# Fitting a helical minibinder to a bacterial UPF0235 protein

We begin with a 66-residue minibinder that lays its second and third helices across the strands of its target and reaches over to a neighboring helix. The target is the bacterial UPF0235 protein E6K62_05540.

Target sequence: MMSPATGKRAAEPYVTISIRVQPRASRNAVVGWTGDSLNIRLMAPPVEGAANASCLKFLADLLDVPSLQLAILHGERSRQKVVRITGLSQEEVYARLKVPHTTLAPGGRGKG

Starting design: SPRRRKIRRVTRELERRIDESDEEPDVIFERMMKRLHARGEIDDDEFVELARINFRIQRRRRAAAQ

The two are predicted to dock like this:
Amino acid sequence: MMSPATGKRAAEPYVTISIRVQPRASRNAVVGWTGDSLNIRLMAPPVEGAANASCLKFLADLLDVPSLQLAILHGERSRQKVVRITGLSQEEVYARLKVPHTTLAPGGRGKG
Amino acid sequence: SPRRRKIRRVTRELERRIDESDEEPDVIFERMMKRLHARGEIDDDEFVELARINFRIQRRRRAAAQ
């Protein structure tokens, strides 16, 4: 059902971000932003299928959205990837990924 | 440098297309970059660099519209 309040067809939220992956890490973690690229660490090796799925799952969990809202647009076989995110504004994505996030082993005592 | 000039030219064209359209900017970005890359006009590194540039530009435009 289209909203009558807009009078025009509303554009769906659609954000692309550049990500640099550091593979074979001891845990998945957000390192932070370097310029306009997000740096993350992943336990998975930097091979297509496994690393890509791990990357999207990790980001989806951090953004609190279903992983179906994310896709890799470019760099499937590269440590430098471009990811599309739907359903969130750019400000929401940046804010949720700007805060340092240490993903500890299950049952860990990270921030207490 | 020729690479830097290419990036600037592509960026200006991207911004022009965004200004002329009601589509979401990043939909326009994706379509344009995929086309240029498929045609061999930009390489993998340039694709990634343009993604970074687009992210910065859209953040600046949204902040300016506040």

On the binder's second helix, Asp26, Val27 and Glu30 gather around target Tyr14. On its third, Phe47 and Ala51 cover target Val82, while Phe55 nestles among target Ile17, Trp33, Asp36, Gln90 and Tyr94.

Every structure here, and every verdict on whether binding rises, falls or holds, comes from computation rather than measurement. We compare each variant of the binder with the reference, meaning the best design so far.

## 1. Positions 26, 44 and 55

We change aspartate 26 to tyrosine, aspartate 44 to histidine and phenylalanine 55 to tyrosine. What this does to predicted binding is reduce it. In the reference, binder Asp26 hydrogen-bonds to the backbone of target Thr16, and binder Asp44 to target His74. Both bonds may be at risk, but the variant cannot be placed reliably enough to tell. We keep the starting design.

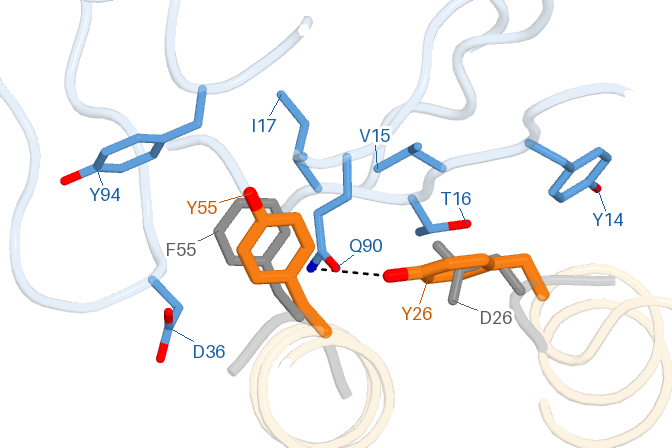
Phenylalanine 55 to tyrosine and aspartate 26 to tyrosine, with old side chains gray, new ones orange, and target residues including Tyr14, Thr16 and Tyr94 blue. Each close-up shows one of several predicted models, with close polar atoms joined by dashes; the text goes by what most predictions agree on, which may be fewer bonds.

## 2. Positions 24, 56 and 62

Next come glutamate 24 to serine, arginine 56 to phenylalanine and arginine 62 to aspartate. The predicted effect is strongly unfavorable for binding, so the reference stands. Binder Arg56 normally forms a salt bridge with target Asp36, and binder Arg62 hydrogen-bonds to target Gln90. Phenylalanine cannot pair with a carboxylate that way, which may partly explain why no convincing complex emerges.

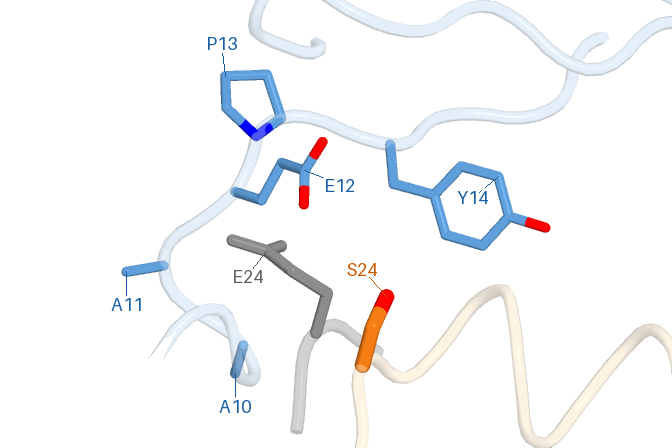
Glutamate 24 to serine, near target Glu12, Pro13 and Tyr14.

## 3. Positions 47, 48 and 52

Now take phenylalanine 47 to tyrosine, valine 48 to leucine and arginine 52 to glutamate. Against the reference, this variant loses heavily on predicted affinity, and we drop it. Its placement is uncertain, but binder Arg52 originally lies against target Asp36, where a glutamate could be repelled. The new tyrosine's hydroxyl might also sit poorly beside nonpolar target Val82.

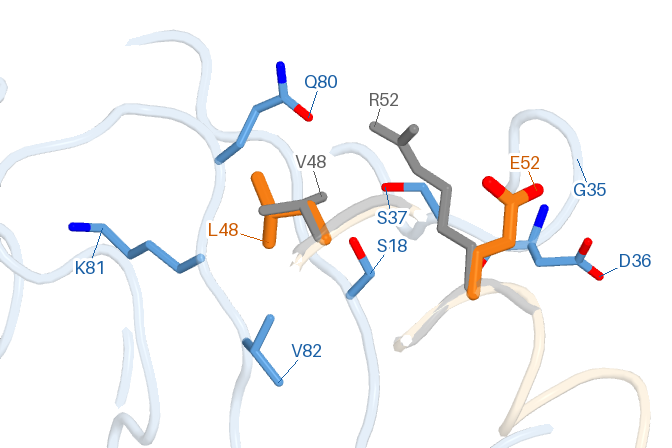
Valine 48 to leucine and arginine 52 to glutamate, overlaid on the reference pose near target Asp36, Ser37 and Gln80.

## 4. Positions 24 and 59

What glutamate 24 to histidine and arginine 59 to serine do to modelled binding is weaken it. Binder His24 only grazes target Tyr14, where the glutamate rested. Binder Ser59 keeps a backbone hydrogen bond to target Gln90 but seems too short to lean on target Tyr94. Binder Asp26 also loses its bond to target Thr16. Despite a new salt bridge from binder Arg62 to target Glu91, the reference holds.

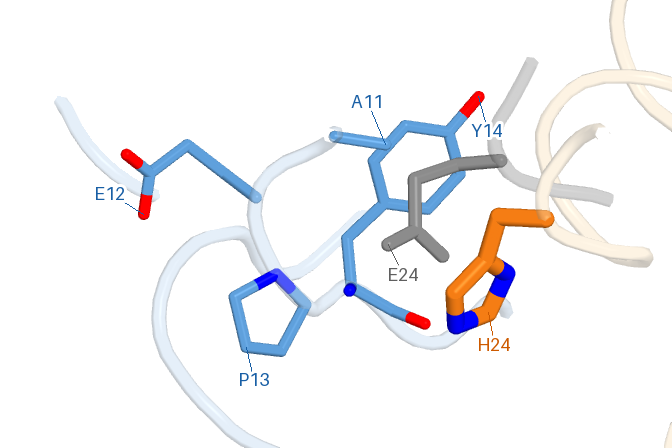
Glutamate 24 to histidine, beside target Glu12, Pro13 and Tyr14.

## 5. Positions 24 and 37

For glutamate 24 to asparagine with histidine 37 to serine, the computed effect on binding is unfavorable. Binder Asn24 still meets target Tyr14, but the small serine gives up the histidine's contact with target His74. The bond from binder Asp26 to target Thr16 disappears again. Either loss could matter, and we keep neither mutation.

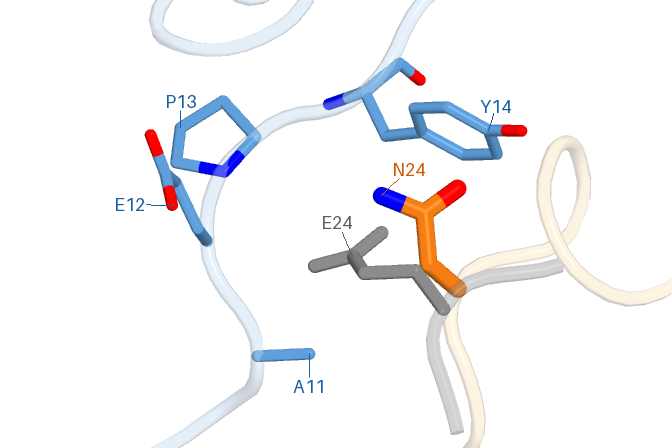
Glutamate 24 to asparagine, beside target Glu12, Pro13 and Tyr14.

## 6. Positions 44 and 55

Here we change aspartate 44 to valine and phenylalanine 55 to leucine. The variant falls far behind the reference on predicted affinity and is set aside. With no dependable structure, we reason from the old contacts: valine's side chain cannot hydrogen-bond to target His74, and leucine offers less surface to target Trp33 and Tyr94.

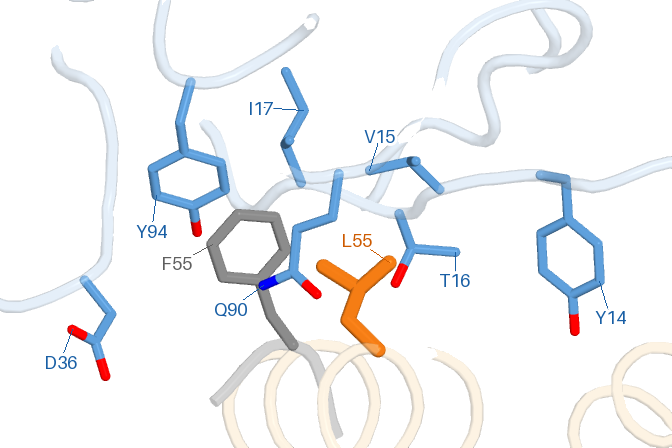
Phenylalanine 55 to leucine, among target Ile17, Asp36, Gln90 and Tyr94.

## 7. Positions 4 and 55

Consider arginine 4 to glutamate with phenylalanine 55 to tryptophan. What this pair does to predicted binding is improve it. Binder Trp55 retains the phenylalanine's contacts and adds target Val15, suggesting that the larger ring fills this largely hydrophobic pocket better. Binder residue 4 has no lasting target contact before or after, though its charge reversal could contribute. Both mutations enter the reference.

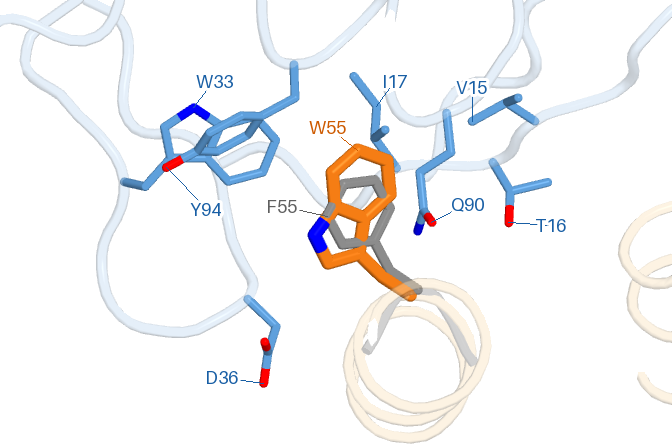
Phenylalanine 55 to tryptophan, among target Val15, Ile17, Trp33 and Tyr94.

## 8. Positions 51 and 55

We try alanine 51 to glutamine and tryptophan 55 to lysine. The expected effect is highly unfavorable for binding, and the reference stays. No clear docking emerges. Lysine would bring a charge into the pocket that held the aromatic ring, while glutamine may crowd target Val82, which the small alanine touches.

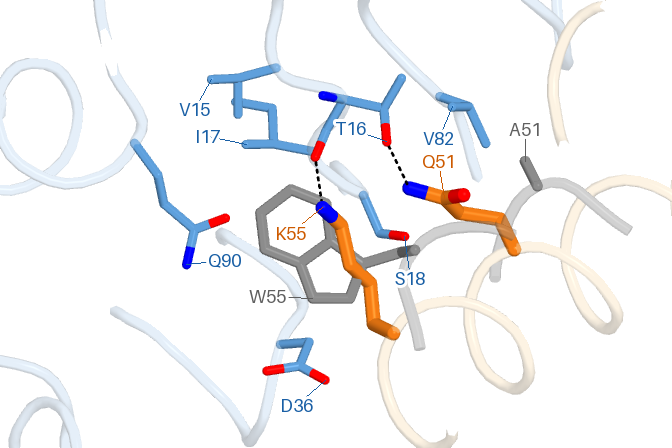
Tryptophan 55 to lysine and alanine 51 to glutamine, near target Ile17, Asp36 and Val82.

## 9. Positions 24, 47 and 48

This variant combines glutamate 24 to leucine, phenylalanine 47 to glutamine and valine 48 to phenylalanine. It loses to the reference by a wide margin on computed affinity, so we discard it. Its position on the target is unresolved. Polar glutamine probably substitutes poorly for a ring against target His74 and Val82, and the new phenylalanine may be too bulky beside target Gln80.

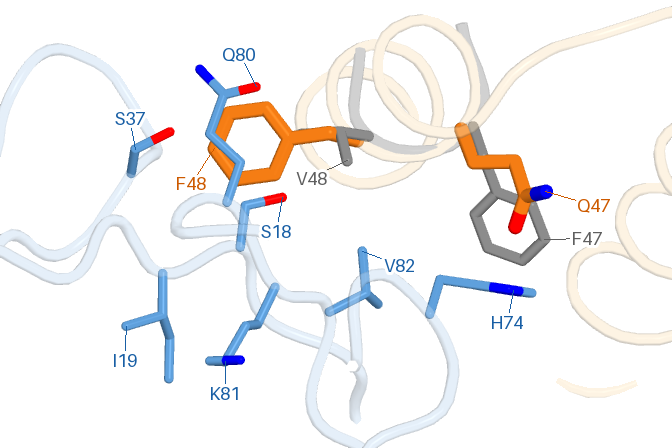
Valine 48 to phenylalanine and phenylalanine 47 to glutamine, near target His74, Gln80 and Val82.

## 10. Positions 24 and 48

What do glutamate 24 to proline and valine 48 to proline do to binding? They are predicted to improve it. Binder Pro24, in a loop, leaves target Tyr14 and just brushes target Ala10 and Glu12, while binder Pro48 stays against target Gln80.

The gains lie elsewhere. Binder Glu30 forms a salt bridge with target Arg84, and binder Trp55 reaches target Thr16 and hydrogen-bonds to target Tyr94. Proline restricts the backbone, so these mutations, both near helix beginnings, may settle the helices into a better fit. We carry both forward.

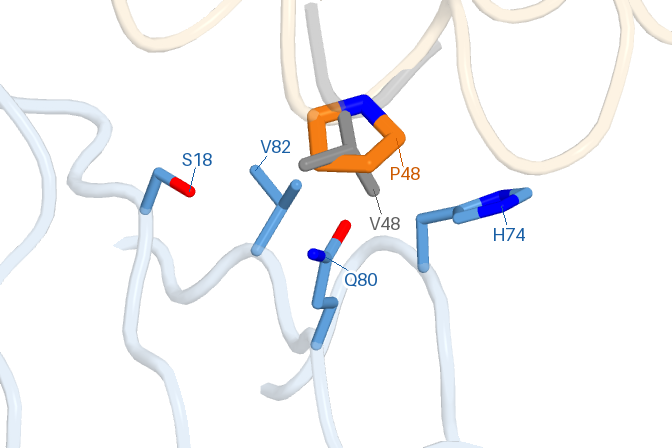
Valine 48 to proline, near target Ser18, His74, Gln80 and Val82.

## 11. Positions 34 and 62

Now we change lysine 34 to proline and arginine 62 to proline. The modelled effect is sharply unfavorable for binding, and neither is kept. Both sites lie within helices, where proline interrupts backbone hydrogen bonding, which may be why no credible complex appears. The variant also removes binder Arg62's side chain from beside target Gln90 and Glu91.

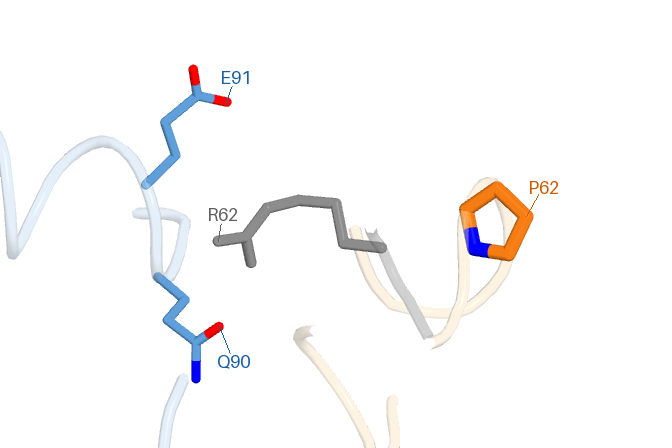
Arginine 62 to proline, superimposed on the reference pose beside target Gln90 and Glu91.

## 12. Positions 48 and 52

With proline 48 to alanine and arginine 52 to methionine, the variant trails the reference on predicted affinity. The binder shifts: its Met52 and Trp55 reach target Leu104, and its Asp45 pairs with target Arg20. Meanwhile, binder Asp26 loses its hold on target Val15 and Thr16, and binder Val27 leaves target Tyr14. The new contacts apparently fail to repay that loosening of the second helix, so the reference remains.

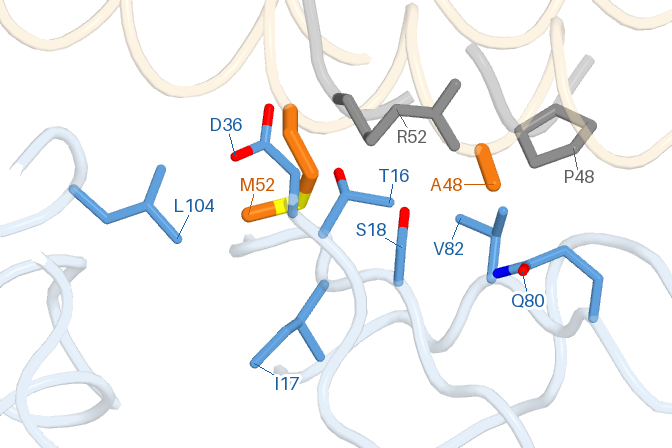
Arginine 52 to methionine and proline 48 to alanine, near target Ser18, Asp36, Gln80 and Leu104.

## 13. Positions 47 and 52

What phenylalanine 47 to asparagine and arginine 52 to serine do to computed binding is cut it severely. We get no trustworthy arrangement and retain the reference. Both replacements are small and polar, so they probably leave gaps, one over target His74 and Val82, the other along target Ser18, Asp36 and Ser37.

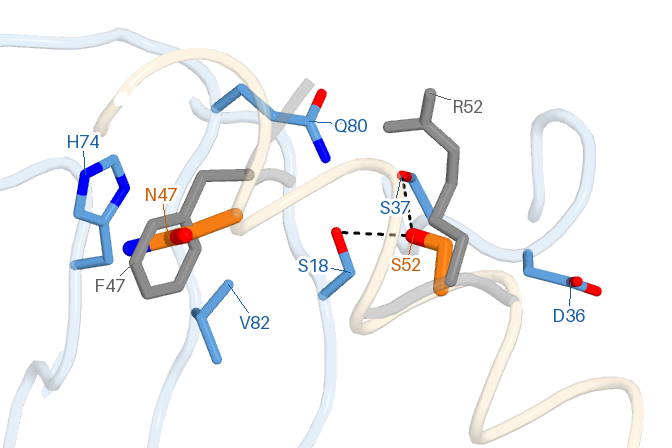
Arginine 52 to serine and phenylalanine 47 to asparagine, near target Ser18, Asp36, His74 and Val82.

## 14. Positions 47 and 58

For phenylalanine 47 to methionine with glutamine 58 to arginine, the predicted effect on binding is very unfavorable, and we adopt neither. The variant finds no definite seat. Methionine is hydrophobic but flexible, so target His74 and Val82 may prefer a flat ring. Binder Gln58 only skims target Gln90, but we cannot rule out a cost from the arginine.

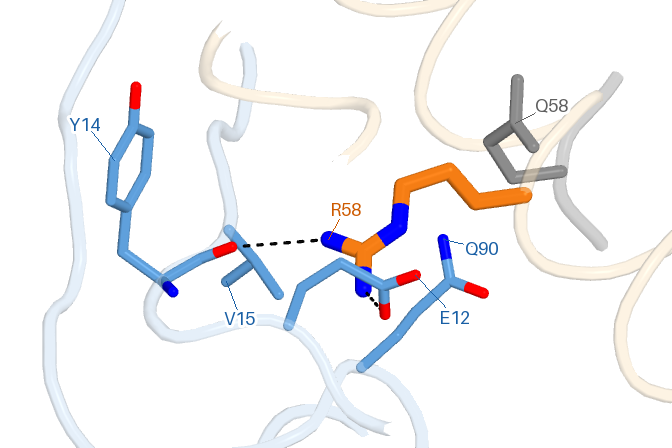
Glutamine 58 to arginine, with target Glu12, Tyr14, Val15 and Gln90.

## 15. Positions 24 and 25

Next are proline 24 to tryptophan and proline 25 to asparagine. Against the reference, this variant loses badly on expected affinity, so both prolines stay. Neither makes much contact with the target, and the variant cannot be docked with confidence, so contacts do not explain the result. Perhaps the prolines shape the turn into the second helix.

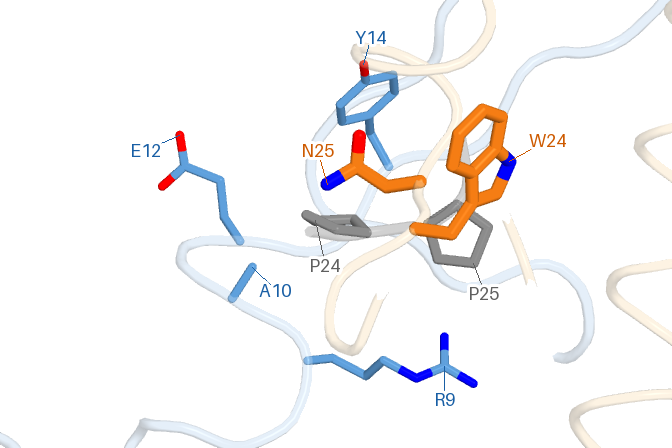
Proline 24 to tryptophan and proline 25 to asparagine, overlaid on the reference pose near target Arg9, Ala10, Glu12 and Tyr14.

## 16. Positions 30 and 56

We change glutamate 30 to serine and arginine 56 to lysine. What this does to predicted binding is reduce it greatly, leaving the reference unchanged. Binder Glu30 links target Tyr14, Leu73 and Arg84, and serine probably lacks the reach and charge to do so. Lysine stays positive but may pair differently with target Asp36. The variant's geometry is too uncertain to check either idea.

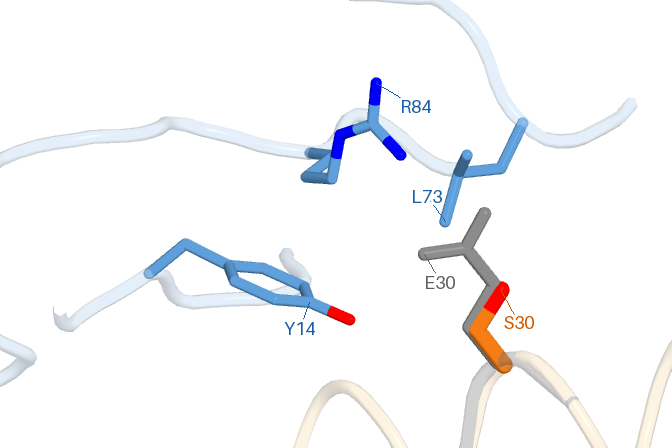
Glutamate 30 to serine, superimposed on the reference pose among target Tyr14, Leu73 and Arg84.

## 17. Positions 59 and 60

Take arginine 59 to tyrosine and arginine 60 to glutamate. The computed effect is favorable for binding, and this becomes the reference. The contacts do not tell us why. Binder Tyr59 keeps the backbone bond to target Gln90 but gives up the arginine's links to target Asp36 and Tyr94. Binder residue 60 makes no steady contact in either form, though glutamate might ease repulsion within this arginine-rich helix.

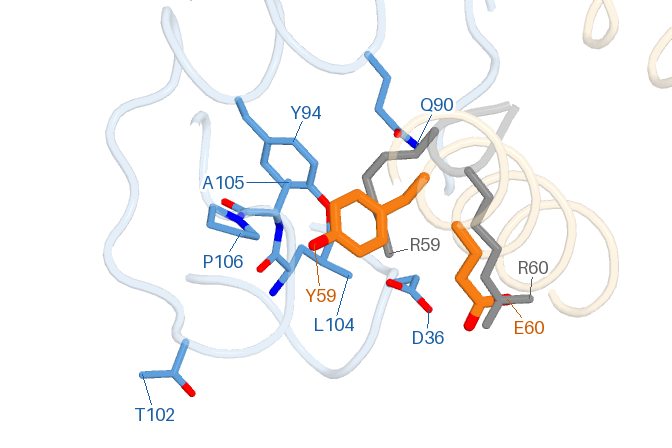
Arginine 59 to tyrosine and arginine 60 to glutamate, with target Asp36, Gln90, Tyr94 and Leu104.

## 18. Positions 18, 26 and 59

Here we combine isoleucine 18 to leucine, aspartate 26 to phenylalanine and tyrosine 59 to arginine. Against the reference, the variant wins on predicted affinity, and we keep all three. Binder Phe26 gives up the hydrogen bond to target Thr16, spreads over target Tyr14, Val15 and Thr16, and makes a backbone bond to target Glu12. Binder Arg59 recovers its salt bridge to target Asp36 and rests on target Tyr94, while binder Leu18 grazes target Arg9.

Elsewhere, binder Lys34 and Phe47 settle against target Leu73, although binder Phe29 leaves target Thr16. Broader packing and restored charge pairing may both help.

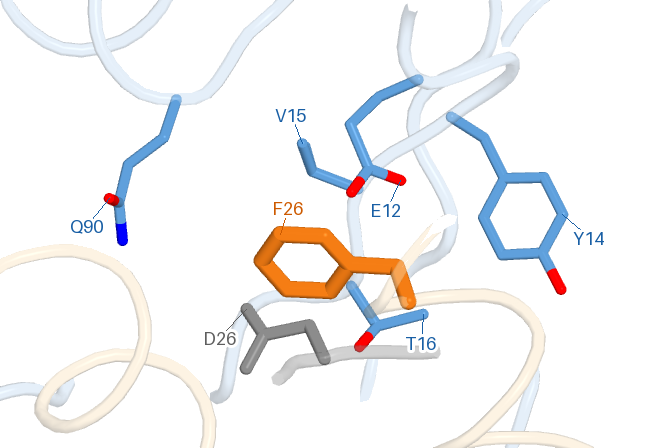
Aspartate 26 to phenylalanine, beside target Glu12, Tyr14, Val15 and Thr16.

## What this target wants from a binder

That variant is our best overall, with a confidently modelled interface and predicted binding far better than at the start. Its changes from the starting binder are Glu4, Leu18, Pro24, Phe26, Pro48, Trp55 and Glu60.

Final design: SPRERKIRRVTRELERRLDESDEPPFVIFERMMKRLHARGEIDDDEFPELARINWRIQRERRAAAQ

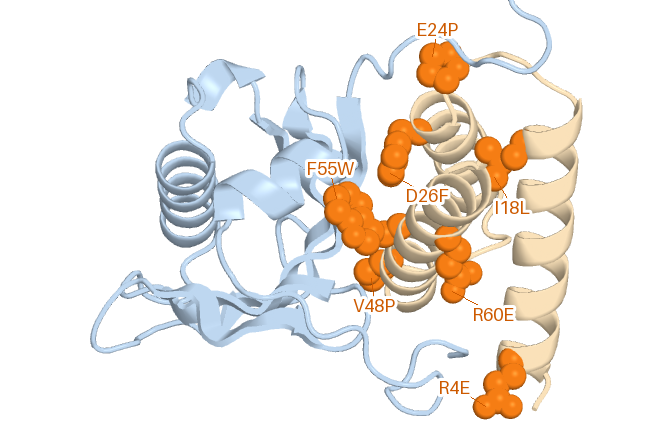
The whole final complex, with the target pale blue, the binder pale orange, and side chains that differ from the start as orange spheres.

Because the mutations always come in groups, our lessons about single positions are inferences. The predictions favor aromatic anchors on the binder: tryptophan at 55 for the pocket around target Ile17, Trp33 and Tyr94, and phenylalanine at 47 over target Leu73, His74 and Val82. Phenylalanine also suits binder position 26, along target Tyr14 to Thr16, although a variant with tyrosine there fares worse.

Around those anchors, they favor matched polar partners: binder Glu30 for target Tyr14 and Arg84, binder Asp44 for target His74, binder Arg52 and Arg56 for target Asp36, and binder Arg62 for target Gln90. Binder Arg59 fits well but appears replaceable. They also favor a small alanine at binder position 51 and prolines at 24, 25 and 48, near where helices begin.

The predictions steer us away from shrinking or charging the aromatic anchors, placing an acid beside target Asp36, putting proline deep within a helix, and buying new contacts at the cost of the second helix's grip on target Tyr14 to Thr16.